The target is YdaS, a Cro-superfamily DNA-binding transcriptional regulator from Sphingomonadaceae, possibly one domain of it: MNQKSPMVVTAPRIAEALGSQSALARLCGVSQQSVSKWVLRNKELPAEHVLAVEHATGISRHDLRPDIYPREASAAAGDDRIEGVRP

The starting binder is a nanobody, numbered sequentially rather than by an antibody scheme: QVQLVESGGGVVQPGRSLRLSCAASGSISSFDSVGWYRQAPGKQRELVASISSLLGSTNYADSVKGRFTISRDNSKNTMYLQMNSLKPEDTAVYYCYAFRFGSADLPGGRFKIYWGQGTQVTVSS

Computed backbone of the complex, before any changes:
């Protein structure tokens, strides 16, 4: 897995969880050609589809787009540091 | 139209257990995914546990793994959330939900999500 954290679930695994690329395309309201490109390029799910995919598959928004939905339990473990805000 | 009704919430001490129930007015086996979300004050509604009928898999939030178990009884059109070893951070309103890909009767619809009204769970000493 190049570029992606091992914790991030990208388009190929989402399509597998739904049973097909066609199912993912239908869920997202996009063409299967679009999904095929996401799968080929190992892309993260576009942000606007995250909640629908979570509802359909149970794959957490925190695994689909952790950049948008960070895990709350680790917020305190992030230690302030540098300059900036202090706890 | 589908109605979901939660029950089983309450106030309990840390370390105790509760079992939530969610009764559906329609067949729960007809949904593509069912499960539970929760929302604590000031936080976003978050997935707790789900069952996907597509792959027969279950999923749990990391914070509840090993403590909570989701199950369903298709003959009673009811799903359950067994919550063991409850902690104060489990305090929230718990909502059951059901998800289905859109039917032929919904023009333009890709899916439908049904939500219950919620049941309060409070874990405090």
């Amino acid at each position: 897995m190049n570029q992606k954290s091992p914790m991030v679930v990208t388009a190929p695994r989402i399509a597998e969880a739904l049973g097909s690329q066609s199912a993912l395309a239908r869920l997202c309201g996009v063409s299967q050609q679009s999904v095929s490109k996401w799968v080929l390029r190992n892309k993260e799910l576009p942000a606007e589809h995250v909640l629908a995919v979570e509802h359909a598959t149970g794959i957490s928004r925190h695994d689909l787009r952790p950049d948008i939905y960070p895990r709350e339990a680790s917020a305190a473990a992030g230690d302030d540091r540098i300059e900036g805000v202090r706890p | 139209q589908v109605q979901l009704v939660e029950s089983g919430g309450g106030v309990v001490q840390p370390g105790r257990s509760l079992r939530l129930s969610c009764a559906a007015s329609g067949s729960i086996s007809s949904f593509d995914s069912v499960g539970w979300y929760r929302q604590a004050p000031g936080k976003q509604r978050e997935l707790v546990a789900s069952i996907s009928s597509l792959l027969g898999s279950t999923n749990y939030a990391d914070s509840v793994k090993g403590r909570f178990t989701i199950s369903r009884d298709n003959s009673k059109n009811t799903m359950y959330l067994q919550m063991n070893s409850l902690k104060p951070e489990d305090t929230a309103v718990y909502y059951c939900y059901a998800f289905r890909f859109g039917s032929a009767d919904l023009p333009g619809g890709r899916f439908k999500i049904y939500w219950g009204q919620g049941t309060q769970v409070t874990v405090s000493s």

The site centres on the target's helical stretch from A52 to T57, with L18, R26 and L27 nearby. The binder's Y37, Y97, F99 and I113 surround target H55, while CDR2 approaches target L18 and CDR3 covers target L27. Nothing here is measured in a laboratory: every structure and every effect comes from prediction. Changes are made to the template, the best binder so far.

Problem: What happens with S to Y at position 33 in CDR1 and R to Q at position 110 in CDR3?

Solution: Predicted affinity is lower. S33 and R110 hydrogen-bond to the target backbone, at H55 and at L27 and C28 respectively. In the mutant's different pose, Y33 reaches target I59, S60 and D63, and Q110 has no lasting contact. The tyrosine may be too bulky for the serine's place.

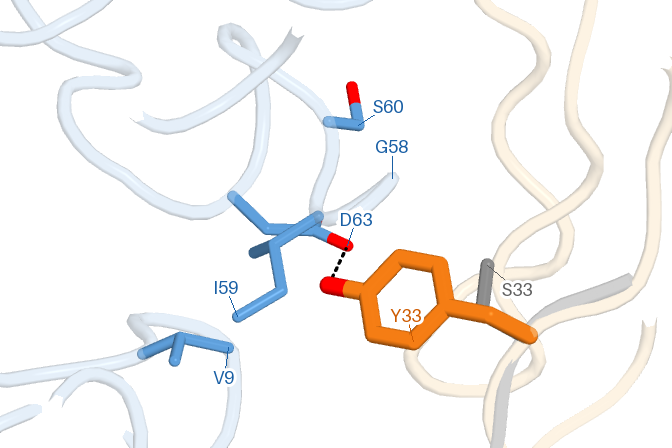
S to Y at position 33 near target I59, S60 and D63, with the old binder laid onto the new pose (old side chain gray, new orange, target blue). Here and below, any dashes link polar atoms that lie close in one sampled model; only those that persist from model to model count as bonds in the text.

Problem: What about S to F at position 52 in CDR2 with A to E at position 104 in CDR3?

Solution: Predicted binding is improved, and this mutant becomes the template. S52 only grazes target A56 and T57, whereas F52 packs against target L18, a plausible hydrophobic gain. Neither residue at 104 makes steady contact. The pose shifts, moving binder S33's hydrogen bond to the backbone of target A56.

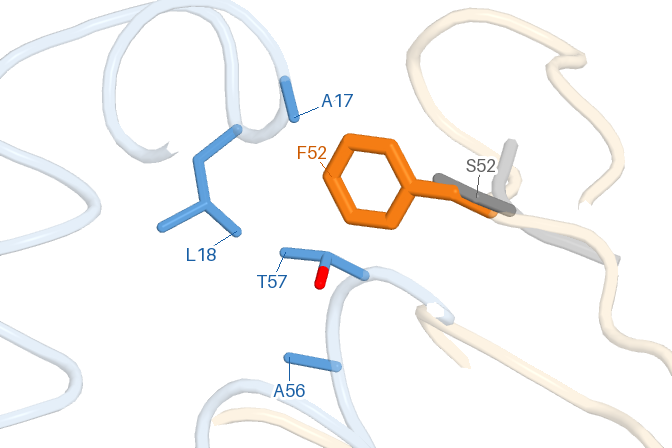
S to F at position 52, with target L18, A56 and T57.

Problem: How does the binder take L to D at position 55 in CDR2, plus F to L at position 101 and R to K at position 110 in CDR3?

Solution: It is predicted to bind worse. D55 loses the leucine's faint contacts, and K110 lacks the arginine's hydrogen bond to target L27. In a shifted pose, L101 touches target A23 and R26 as well as L27, but the added contacts evidently do not compensate.

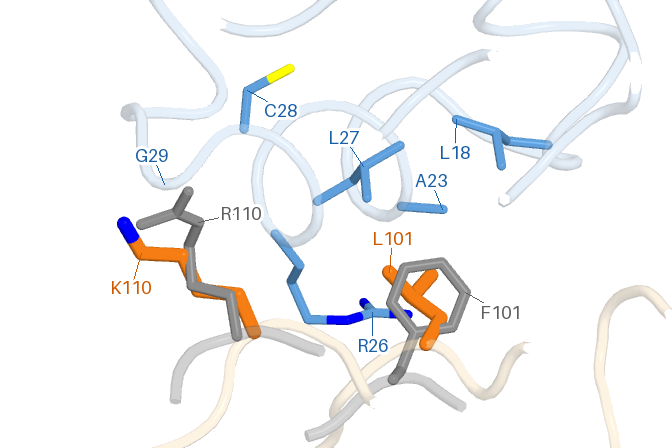
F to L at position 101 and R to K at position 110, with target R26, L27 and G29.

Problem: What follows from F to W at position 52 and L to F at position 55?

Solution: Predicted affinity decreases. W52 keeps the contact with target L18, adds A56 and hydrogen-bonds to the backbone of A17, while F55 remains marginal. These contacts do not explain the loss.

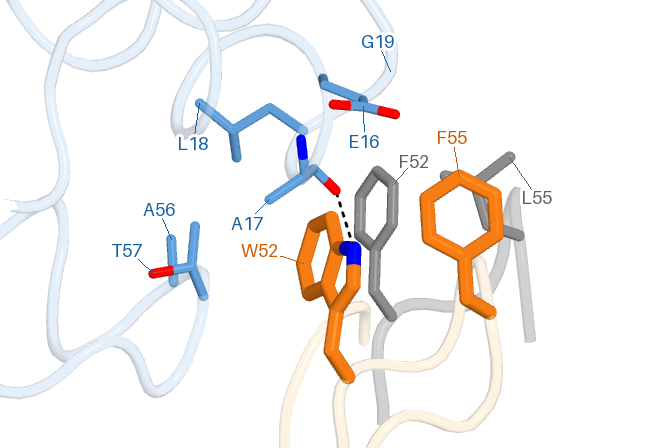
F to W at position 52 and L to F at position 55, with target A17, L18 and A56.

Problem: How does N to S at position 59 in CDR2 fare alongside Y to R at position 97 in CDR3?

Solution: Predicted binding is greatly reduced, and no reliable pose emerges. In the template, N59 hydrogen-bonds to the backbone of target T57, and Y97 both packs against target H55 and bonds to its backbone. Arginine is probably a poor substitute for that ring, though either change could be responsible.

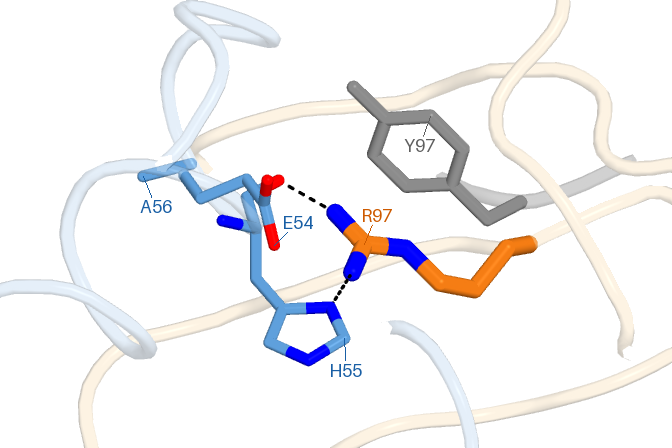
Y to R at position 97, with target E54, H55 and A56.

Problem: What do G to P at position 102, G to S at position 109 and F to Y at position 111 do in CDR3?

Solution: Predicted affinity is higher, so all three enter the template. Unlike the glycine, P102 rests on target R26 and L27, and its backbone hydrogen-bonds to R26. Y111 keeps target A52 but leaves L27, and position 109 stays out of contact. As the pose shifts, binder F99, F101 and E104 gain contacts, while R110 loses its bond to target L27. Replacing two glycines may stiffen the loop helpfully.

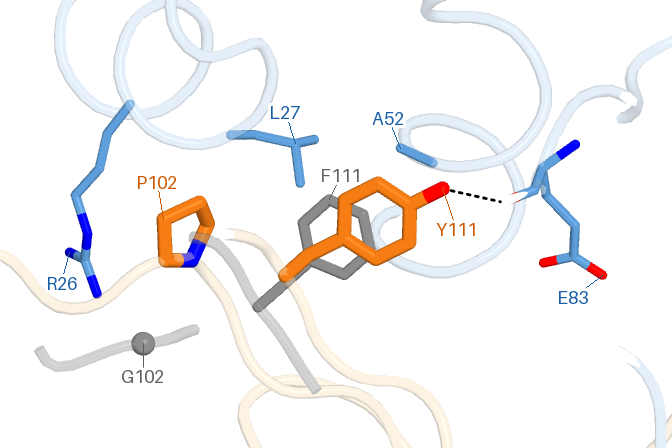
F to Y at position 111 and G to P at position 102, with target R26, L27 and A52.

Problem: What comes of S to P at position 50 in CDR2, with Y to W at position 97 and I to S at position 113 in CDR3?

Solution: The mutant is predicted to bind far worse and cannot be placed with confidence. Y97 and I113 both pack against target H55, so two of its partners change at once. S50 hardly meets the target, but proline could distort its strand.

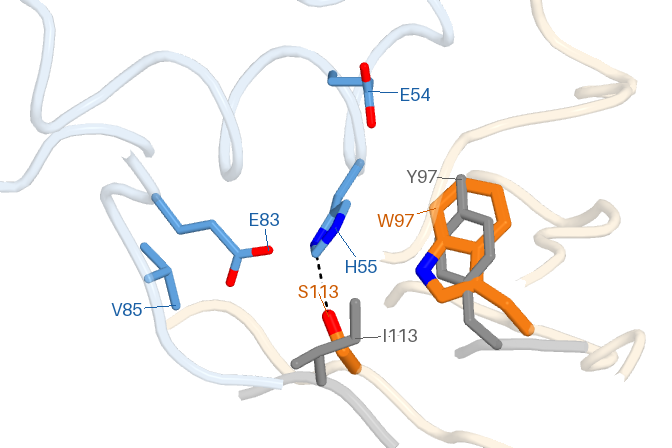
Y to W at position 97 and I to S at position 113, with target E54 and H55.

Problem: What is the effect of L to K at position 55 with F to L at position 101?

Solution: Predicted binding is essentially unchanged, and the template stays. K55 turns a glancing contact into a hydrogen bond with the backbone of target E16. L101 keeps only target L27, where F101 also reaches A23, R26 and A56. Gain and loss may cancel, or both may be minor.

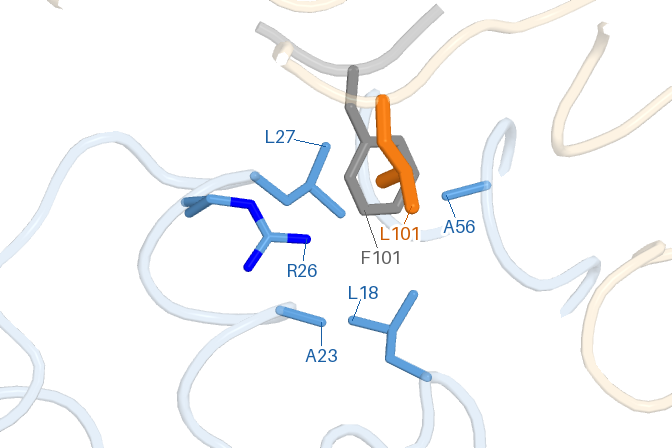
F to L at position 101, with target A23, R26, L27 and A56.

Problem: And if L to K at position 55 comes with L to A at position 54 in CDR2?

Solution: Predicted affinity is about the same, so neither change is kept. K55 again bonds to target E16, and A54 gives up the leucine's light touch on target L18. Both leucines appear peripheral.

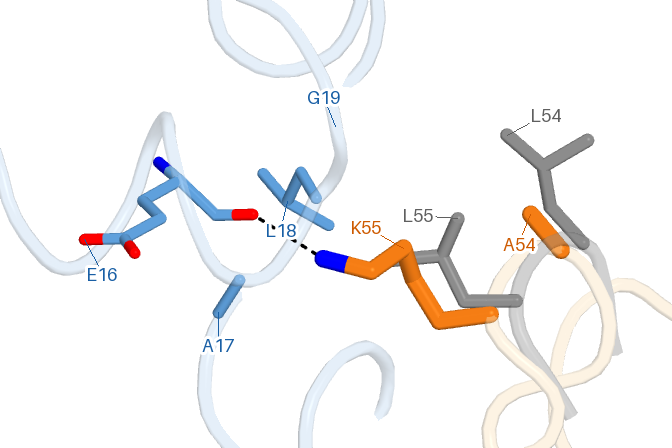
L to K at position 55 and L to A at position 54, with target E16 and L18.

Problem: What happens with L to F at position 55 and F to R at position 99 in CDR3?

Solution: Predicted affinity decreases sharply, with no dependable pose. L55 sits at the rim, but F99 lies among target L27, A52, H55 and A56. Putting a charge in that largely nonpolar patch is the likelier cause.

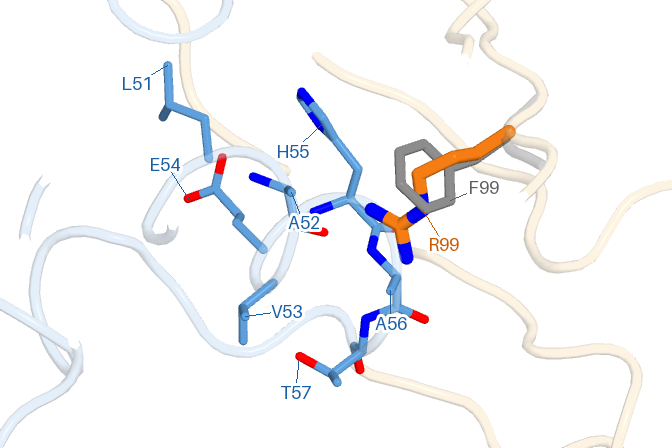
F to R at position 99, laid onto the template's pose, with target A52, H55 and A56.

Problem: How do F to Y at position 52 and L to E at position 54 turn out?

Solution: The mutant is predicted to bind better and takes over as the template. Y52 preserves the packing on target L18 and adds a hydrogen bond to its backbone, presumably through the hydroxyl. Binder E54, like the leucine, only brushes L18, and P102 loses its bond to target R26. The tyrosine is the more apparent explanation, though it is not tested alone.

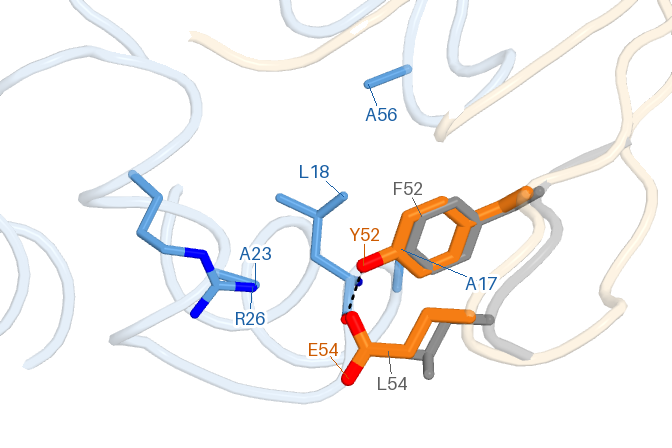
F to Y at position 52 and L to E at position 54, with target A17, L18 and R26.

Problem: What about L to G at position 55 with I to T at position 113?

Solution: Predicted affinity is much lower. T113 still packs against target H55 and even adds a hydrogen bond, while G55 loses only faint contacts. The contacts give no clear reason, though glycine might loosen CDR2 and threonine offers less nonpolar surface.

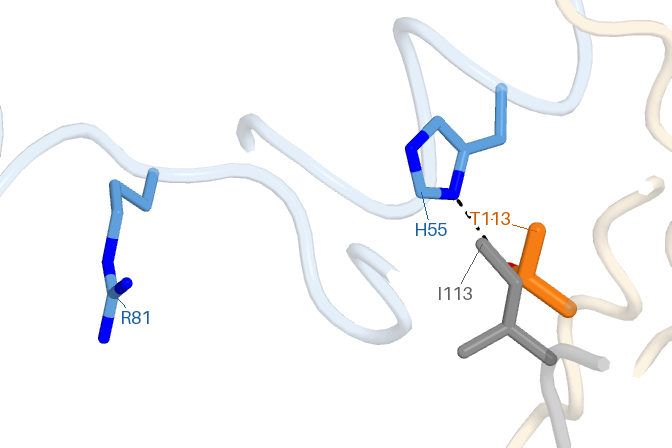
I to T at position 113, with target H55 and R81.

Problem: What follows from S to G at position 33, L to R at position 55 and Y to N at position 97?

Solution: Predicted binding is greatly reduced, leaving the pose uncertain. Beyond the change at the rim, the binder loses the serine that bonds to target A56 and the ring against target H55. Either loss could weaken the centre of the interface.

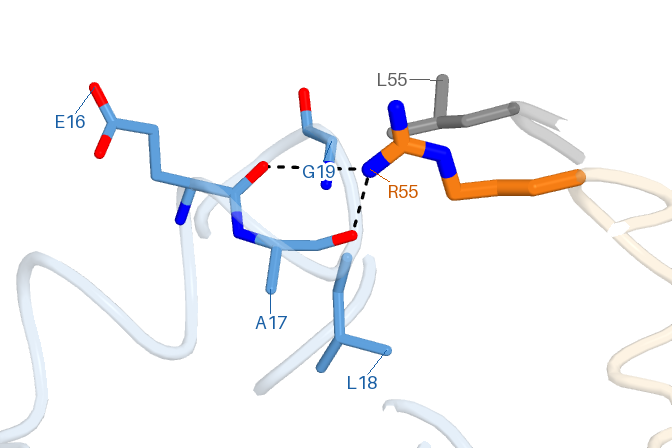
L to R at position 55, with target E16, A17, L18 and G19.

Problem: How does the template respond to N to G at position 59 and F to W at position 101?

Solution: Predicted affinity drops steeply, and no convincing pose is found. N59 lies against target G58, and F101 against target R26, L27 and A56. Glycine removes a side chain at one spot, while tryptophan may crowd the other.

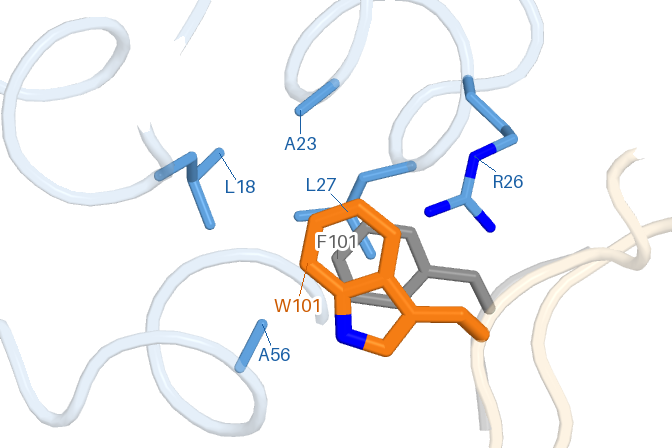
F to W at position 101, with target R26, L27 and A56.

Problem: What do Y to V at position 52 and L to G at position 55 do together?

Solution: This mutant is predicted to bind much worse. V52 touches target T57 instead of packing and bonding at L18, and G55 makes no steady contact. The pose shifts, and binder S33 leaves target A56. Valine seems too short, but the glycine may share the blame.

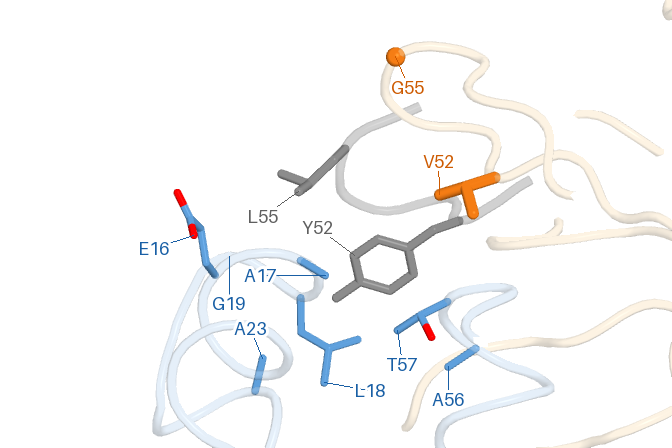
Y to V at position 52 and L to G at position 55, with target L18, A56 and T57.

Problem: What comes of S to F at position 33, Y to F at position 52 and Y to K at position 97?

Solution: Predicted affinity is far lower, without a trustworthy pose. The changes remove the groups that hydrogen-bond to target A56, L18 and H55. Earlier templates accommodate F52, so suspicion falls mainly on bulk at 33 and the missing ring at 97.

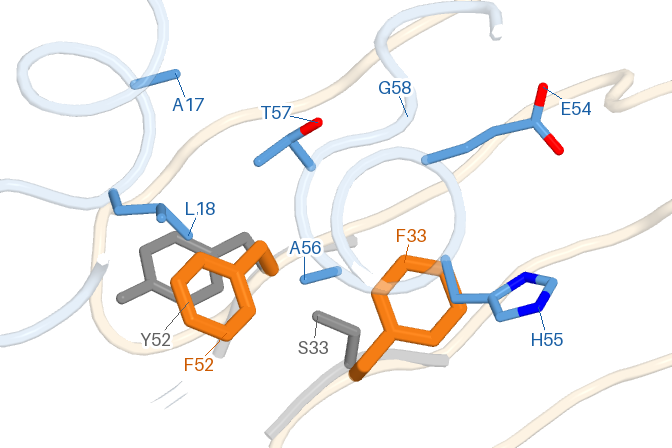
Y to F at position 52 and S to F at position 33, laid onto the template's pose, with target L18, H55 and A56.

Problem: What happens with Y to I at position 52 and F to L at position 99?

Solution: Predicted binding is strongly reduced. I52 packs on target L18 and T57 but lacks the tyrosine's hydrogen bond. L99 keeps target H55 and A56 while losing L27 and A52. Hydrophobic character alone seems insufficient for this pair.

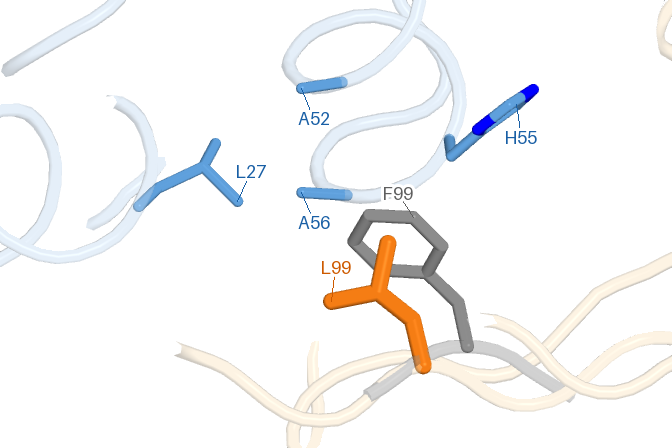
F to L at position 99, with target L27, A52, H55 and A56.

The best design carries Y52, E54, P102, E104, S109 and Y111, and is predicted to bind far better than the starting binder: QVQLVESGGGVVQPGRSLRLSCAASGSISSFDSVGWYRQAPGKQRELVASIYSELGSTNYADSVKGRFTISRDNSKNTMYLQMNSLKPEDTAVYYCYAFRFPSEDLPGSRYKIYWGQGTQVTVSS

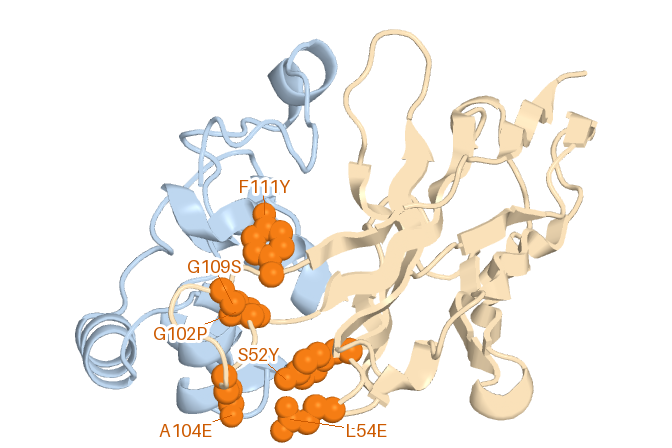
The final complex, with the target pale blue, the binder pale orange and changed side chains as orange spheres.

The predictions favor a binder that encloses target H55 with aromatic and nonpolar side chains: Y37, Y97, F99, I113 and W115. The two tyrosines also hydrogen-bond to it, and F99 bridges to target L27. A small serine at 33 suits the backbone of target A56, and tyrosine at 52 offers target L18 both a ring and a hydrogen bond. Binder L47 and N59 rest on target G58. In CDR3, F101 and P102 cover target L27, Y111 meets target A52, and E104 forms a salt bridge with target R26.

Binder positions 54 and 55 tolerate some substitutions, although both mutants with G55 fare badly. The predictions argue against bulk at 33, aliphatic residues at 52, and replacing Y97, F99 or I113. Because every mutant combines changes, these preferences remain inferences, and an extra hydrogen bond alone is no guarantee of higher predicted affinity.